The site on this HTH cro/C1-type domain-containing protein from Enterobacteriaceae poses a mixed chemical problem. Its helices expose aromatic and aliphatic side chains alongside two arginines, so a binder has to cover a greasy surface while accommodating positive charge.

Target sequence: MTGYELRLWRKGMNWSSDRAAEELGVSLRTWKVYEKSEKVTRVVELATITLSLAAALPYFEHRKTSKERIVNRIQTLTGSAGLRGRQ

Starting nanobody: QVQLVESGGGSVQAGGSLRLSCAASGKTFSDYNMGWFRQAPGKEREGVAALTSDGSRTYYADSVKGRFTVSLDNAKNTVYLQMNSLKPEDTALYYCAAWDPVFKAPFVKIFYDYWGQGTQVTVSA

Here is the predicted structure of the unmutated complex.
């Protein structure tokens, strides 16, 4: 994940830079550094996955999304972040 | 499951045009937003263009604005990328990808569930 992708993600959440920094537990200055980085840290990338899933939960419940589709989504997201396959 | 197959890649001289196609098959195609990514040798995969499943919103990387156009043909379950005024720096492997609209970020690779195998675009000076 690049800092540009992180900025797009924050805008997609409809969050200010202050709100994004608060949600990650970092200073506004640190958040602005993340958005200017060529690549964000793994911790930041994982935080965006977690926050996105939390925002999506009411939508999954309202749409009655199938168990299979939810499981596949979680596997894809965790796999894309490199959480699978570490022995 | 959704399967994505890109086509339309090839070699072209600078200033030329190409049209890429992404045919989708499998489960409900209309449930997904679609994006185009590209990867040049030694570089990370980057977002190029994206389109919402209903065709109401499009997104473009700054480097391709005004030159590339993404479009949807619902009858054929196919997304197109029209590439005009091609430059050597557009040379890359181009991927079609599907993104669940529950996630609001068009060019965040980790939110794309399905990826095609890619089609090569080569632009000669």

All structures and effects here are computed rather than measured, with each effect reflecting how a model rates the predicted interface. Numbering runs sequentially along each chain and follows no antibody scheme.

The nanobody begins with CDR3 making most of the contacts. Its Val102, Phe103, Val108, Ile110 and Phe111 cover a target surface that includes Trp9, Ile49, Tyr59 and Leu77. Its Asp100 and Asp113, with Asp31 from CDR1, form salt bridges to the target's arginine pair, Arg69 and Arg73. Each mutant is made from, and compared with, the parent sequence, meaning the best design so far.

## Mutant 1: V102Y and F111W

Together, V102Y and F111W are predicted to improve binding. Phe111 lies against target Trp9, Ser52 and Leu77; the larger Trp111 covers Trp9, Gly12 and Met13 and hydrogen bonds to Ser52 and, through its backbone, Arg73. Binder Tyr102 loses valine's contact with target Phe60 but bonds to the Ala55 backbone. Both rings combine hydrophobic surface with a hydrogen bond donor, so either could contribute. This mutant becomes the parent sequence.

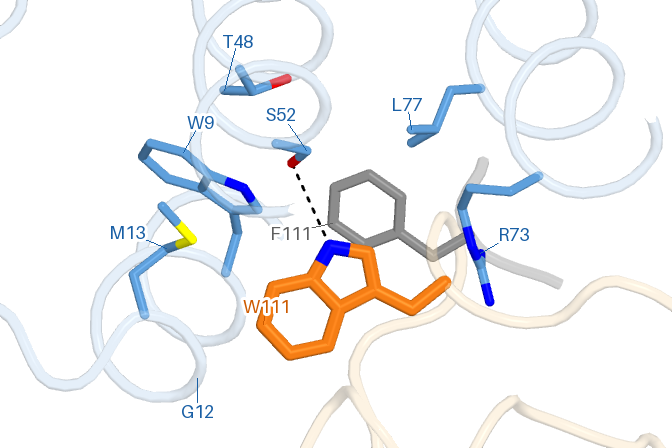
F111W near target Trp9, Met13 and Ser52, with the old side chain gray, the new one orange and target residues blue. In every panel, a dashed line is a polar contact in that particular model; only those that persist from model to model count as bonds in the text.

## Mutant 2: Y102L and F103T

Y102L with F103T is predicted to impair binding severely. In the parent sequence, Tyr102 rests against target Ala55, Ala56 and Tyr59, and Phe103 against target Arg73. The mutant cannot be placed reliably, so its contacts are unknown, but removing two adjacent rings plausibly leaves too little surface to seat CDR3.

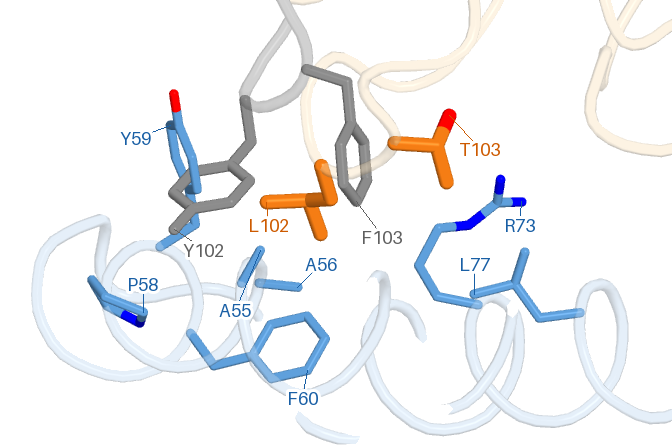
Y102L and F103T, with target Ala55, Ala56, Tyr59 and Arg73.

## Mutant 3: D100N and F103W

Combining D100N and F103W is predicted to impair binding greatly. Asparagine lacks the charge behind Asp100's salt bridge to target Arg69, and tryptophan needs more room than Phe103 occupies beside target Arg73. Either could explain why no convincing complex emerges.

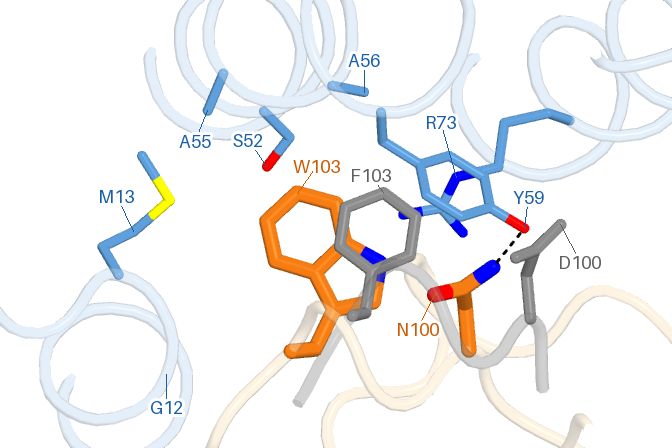
D100N and F103W among target Ser52, Ala56, Tyr59 and Arg73.

## Mutant 4: D31W and D100M

The pair D31W and D100M is predicted to impair binding sharply. Both binder aspartates form salt bridges to target Arg69, and Asp100 also hydrogen bonds to target Tyr59. The mutant's placement is uncertain, perhaps because two hydrophobic replacements leave that arginine without its acidic partners.

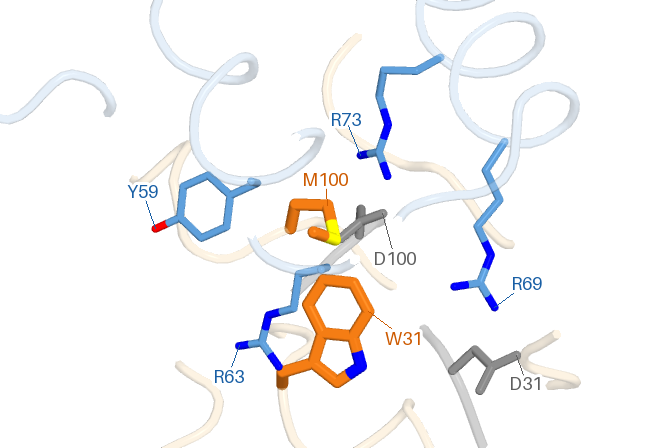
D31W and D100M, with target Tyr59, Arg69 and Arg73.

## Mutant 5: A105S and W111F

A105S and the reversion W111F are predicted to impair binding heavily, with no dependable bound arrangement. Phenylalanine cannot make Trp111's side-chain hydrogen bond to target Ser52, while serine adds polarity where Ala105 meets target Gly12. This fits a useful role for the indole, although the serine could share the blame.

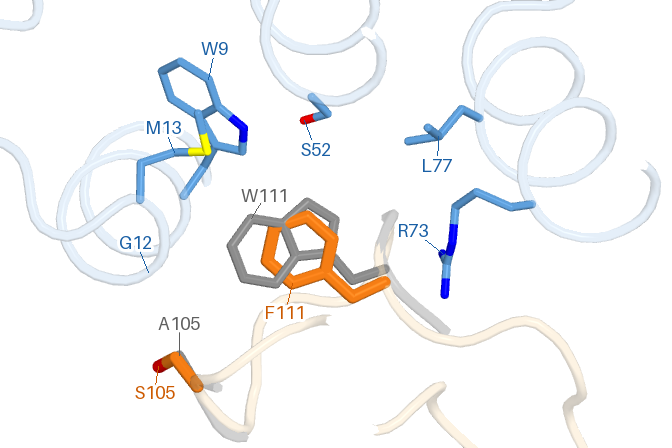
W111F and A105S laid onto the earlier design's pose, near target Trp9, Gly12 and Ser52.

## Mutant 6: Y102N and Y114W

Y102N plus Y114W is predicted to impair binding strongly. Asparagine offers much less surface than Tyr102 to target Ala56 and Tyr59. At the end of CDR3, tryptophan replaces the Tyr114 that hydrogen bonds to target Asn72. Without a trustworthy model of the complex, both remain possible causes.

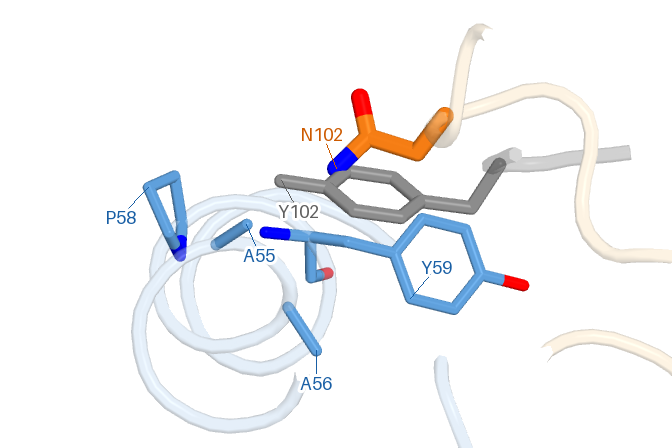
Y102N beside target Ala55, Ala56, Pro58 and Tyr59.

## Mutant 7: Y32F and Y114F

Y32F and Y114F are predicted to impair binding severely, leaving the nanobody's position unresolved. Each removes only a hydroxyl. For Tyr114, that probably costs the hydrogen bond to target Asn72. In CDR1, phenylalanine could in principle preserve Tyr32's contact with target Arg69, so the known contacts only partly explain so large an effect.

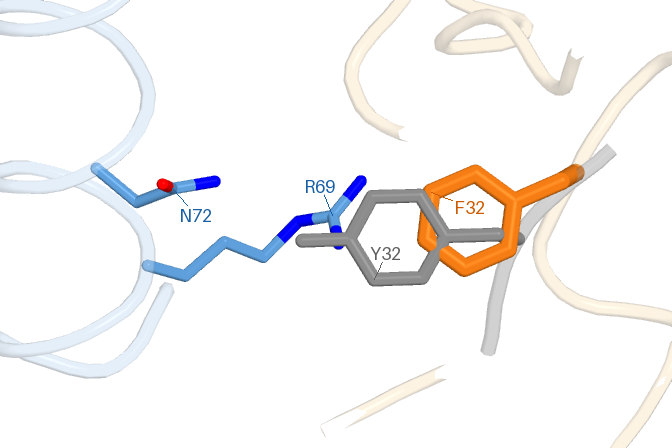
Y32F next to target Arg69 and Asn72.

## Mutant 8: D31W and I110H

Pairing D31W with I110H is predicted to impair binding greatly. The first removes a salt bridge to target Arg69. The second puts a polar ring where Ile110 nestles against target Met1 and Leu77. No reliable structure results, and lost charge pairing or a poorer hydrophobic match could be responsible.

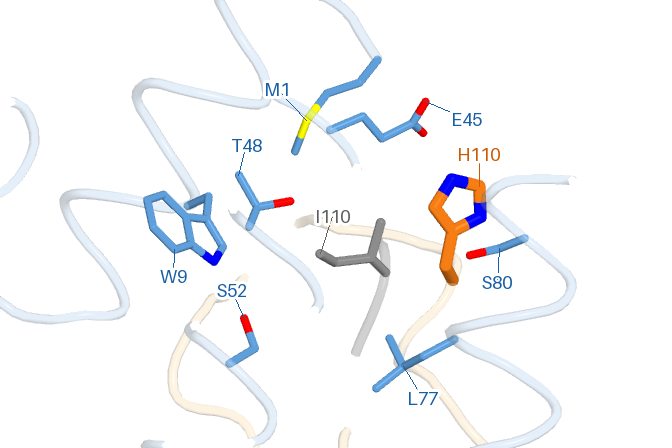
I110H amid target Met1, Thr48, Leu77 and Ser80.

## Mutant 9: Y102M and D113G

Y102M with D113G is predicted to improve binding greatly. Met102 gives up tyrosine's bond to the target Ala55 backbone, keeps contact with Ala56 and Tyr59, and reaches Arg73. Gly113 loses aspartate's salt bridge to target Arg73 and hydrogen bond to Thr76. Meanwhile, binder Phe103 shifts from target Arg73 to Ser52, and the backbone of binder Ile110 gains a hydrogen bond to target Ser80.

A flexible side chain and a freer backbone may let the loop settle well enough to outweigh the lost polar contacts. Both substitutions join Trp111 in the new parent sequence.

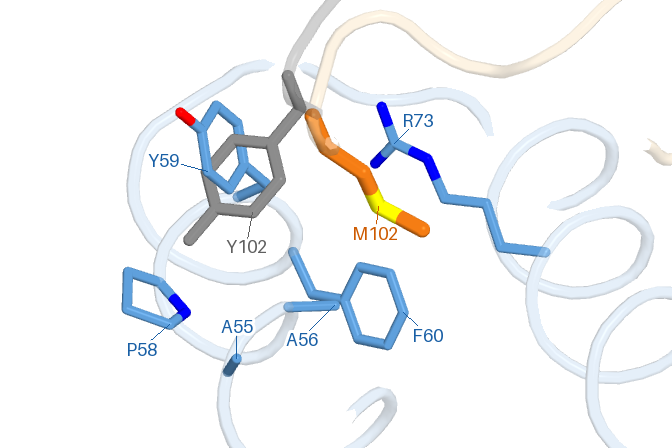
Y102M with target Ala56, Tyr59, Phe60 and Arg73.

## Mutant 10: K109H and G113N

K109H and G113N together are predicted to impair binding sharply. His109 touches target Met1 and hydrogen bonds to Glu5, but Lys109's salt bridge to that glutamate is gone. Asn113 only grazes the target, and binder Asp31 and Tyr32 each lose a contact with target Arg69. The new hydrogen bonds apparently fail to compensate.

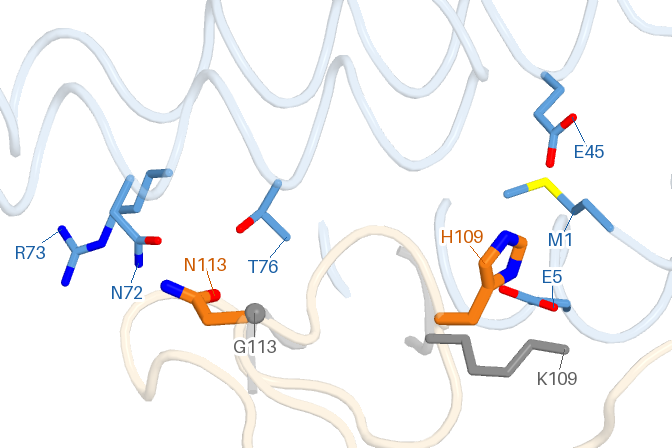
K109H and G113N, with target Met1, Glu5, Arg73 and Thr76.

## Mutant 11: Y32W and F103H

The substitutions Y32W and F103H are predicted to impair binding strongly. Trp32 stays against target Arg69 but lacks tyrosine's hydrogen bond to it. His103 leaves phenylalanine's place at target Ser52 and Leu77 for Trp9, Gly12 and Met13. Although CDR3 gains contacts there, vacating that place and loosening CDR1 may cost more.

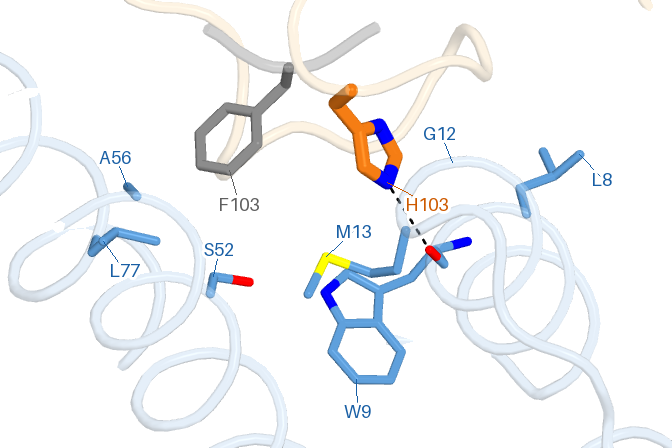
F103H among target Trp9, Gly12, Met13, Ser52 and Leu77.

## Mutant 12: Y32I and Y114W

Y32I alongside Y114W is predicted to impair binding heavily. Ile32 scarcely reaches target Arg69, and Trp114 leans on target Asn72 and Arg73 without tyrosine's hydrogen bond to Asn72. Binder Ile110 also loses its bond to target Ser80. As in mutant 7, nonpolar contact seems a poor replacement for what these tyrosines supply.

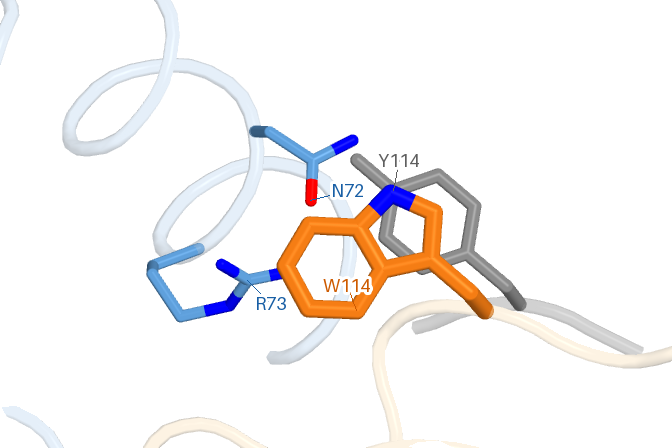
Y114W beside target Asn72 and Arg73.

## Mutant 13: M102A and K104L

M102A and K104L are predicted to impair binding severely, and yield no credible docking. Alanine is probably too short to span target Ala56, Tyr59 and Arg73 as Met102 does. Binder Lys104 only brushes target Tyr59, which makes the truncation the likelier cause, though lysine could matter to the loop itself.

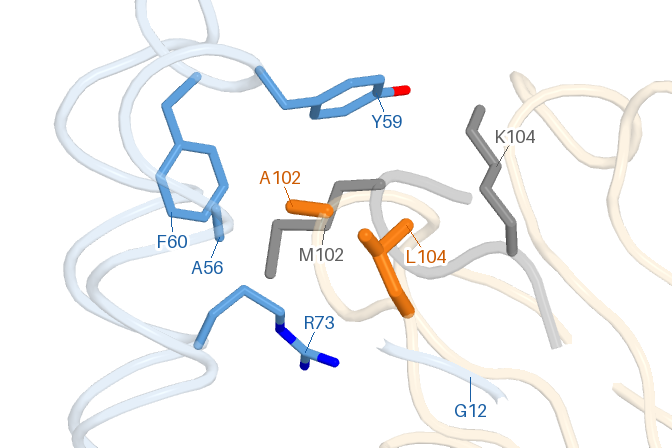
M102A and K104L, with target Gly12, Ala56, Tyr59 and Arg73.

## Mutant 14: M102Y and A105Q

Introducing M102Y with A105Q is predicted to impair binding greatly. Tyr102 regains the bond to the target Ala55 backbone but loses methionine's contact with Arg73. Gln105 meets target Gly12 more fully than alanine does, while binder Trp111 loses target Met13. The bulkier residues may displace their neighbours from better positions.

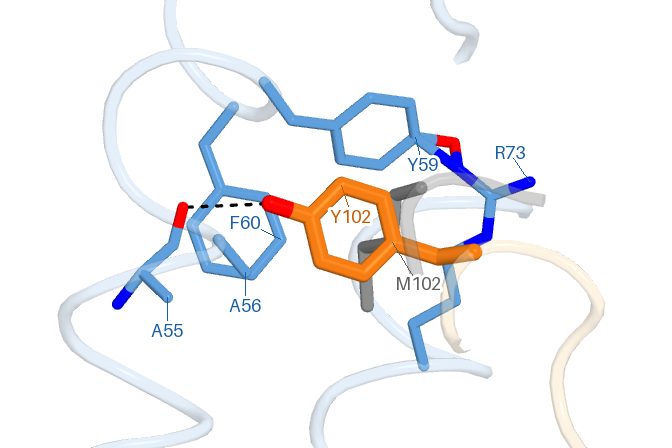
M102Y near target Ala55, Ala56, Tyr59 and Arg73.

## Mutant 15: D100W and K104W

D100W plus K104W is predicted to impair binding sharply. In this parent sequence, Asp100 pairs with both target Arg69 and Arg73, whereas Lys104 hardly engages the target. The mutant has no well-defined binding mode, plausibly because a large neutral ring replaces the charge between the arginines.

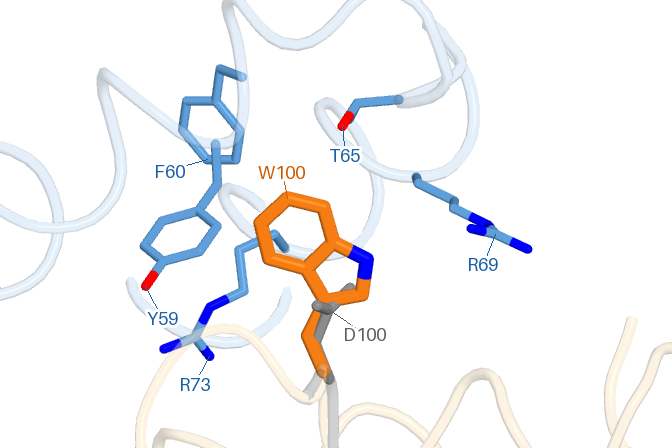
D100W with target Tyr59, Phe60, Arg69 and Arg73.

## Mutant 16: V108R and Y114E

V108R and Y114E are predicted to impair binding strongly. Arginine brings a long, charged chain to where Val108 sits against target Trp9, and glutamate replaces the tyrosine bonded to target Asn72. Charge may suit one or both places poorly, but the complex is too uncertain to show new contacts.

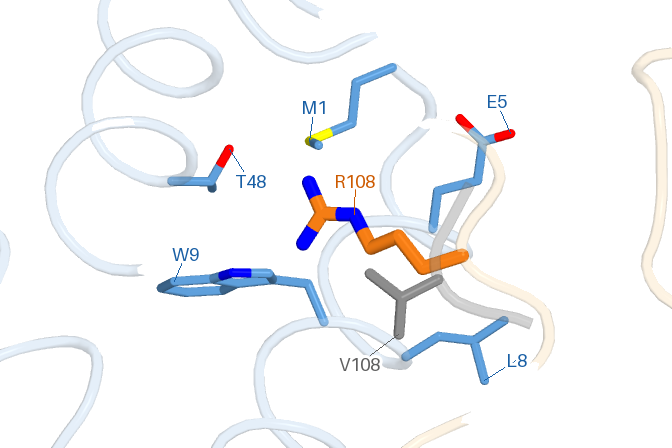
V108R laid onto the earlier design's pose, near target Glu5, Leu8 and Trp9.

## Mutant 17: M102Y and Y114S

Together, M102Y and Y114S are predicted to impair binding heavily. Tyr102 hydrogen bonds to the backbone of target Ala55 and Ala56 but again misses Arg73. The short Ser114 loses the bond to target Asn72 and finds no lasting partner. As in mutant 14, binder Tyr32 also loses its packing against target Arg69, suggesting that the disturbance extends to CDR1.

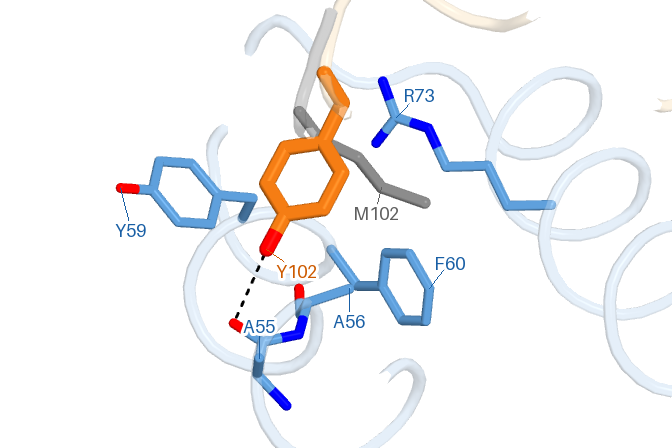
M102Y alongside target Ala55, Ala56, Tyr59 and Phe60.

## Mutant 18: M102V and G113D

The reversions M102V and G113D are predicted to impair binding, though less steeply than the other losses. Asp113 recovers its bonds to target Arg73 and Thr76, yet Val102 does not reach Arg73, and binder Ile110 loses its contact with target Thr48 and its bond to Ser80. A salt bridge apparently need not pay off if the loop's fit changes around it.

This mutant differs from the start only by F111W and trails the parent sequence by less than the start does, which indirectly supports Trp111.

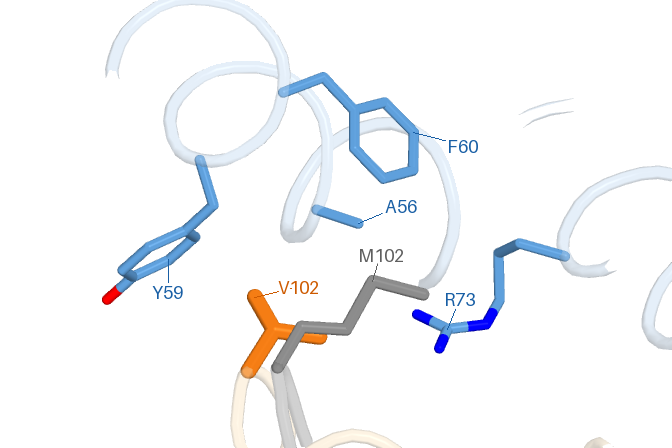
M102V with target Ala56, Tyr59, Phe60 and Arg73.

## What the target asks of a binder

The best design overall is mutant 9, whose V102M, F111W and D113G are together predicted to improve binding greatly over the start. Its interface is modelled with moderate confidence.

Final sequence: QVQLVESGGGSVQAGGSLRLSCAASGKTFSDYNMGWFRQAPGKEREGVAALTSDGSRTYYADSVKGRFTVSLDNAKNTVYLQMNSLKPEDTALYYCAAWDPMFKAPFVKIWYGYWGQGTQVTVSA

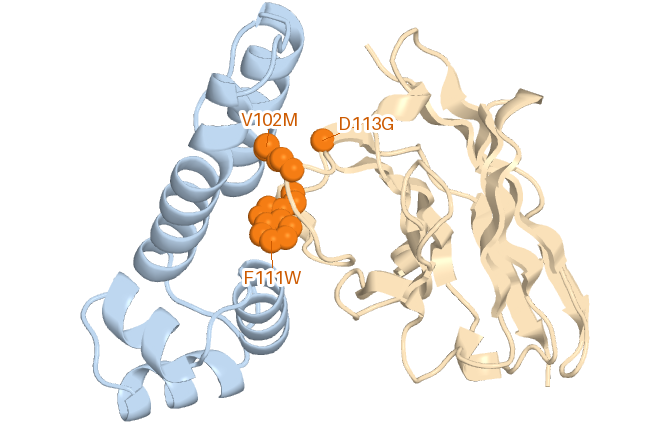
The whole final complex, with the target pale blue, the binder pale orange and the side chains that differ from the start as orange spheres.

Because substitutions come in pairs, preferences at single positions are inferences. At the hydrophobic centre, the predictions favor binder Trp111, covering target Trp9 and Met13 while bonding to Ser52, supported by nonpolar binder residues Phe103, Val108 and Ile110. They also favor a long, flexible methionine at binder position 102, spanning target Ala56, Tyr59 and Arg73, combined with glycine at binder position 113.

Around that centre, they favor complementary charges: binder Asp31 and Asp100 for the target's arginines, and binder Lys109 for target Glu5. Tyrosines at binder positions 32 and 114 supply hydrogen bonds to target Arg69 and Asn72. The predictions argue against neutralizing those charges, stripping those hydroxyls, putting polar side chains into the hydrophobic centre, or adding a hydrogen bond or salt bridge at the expense of the whole loop's fit.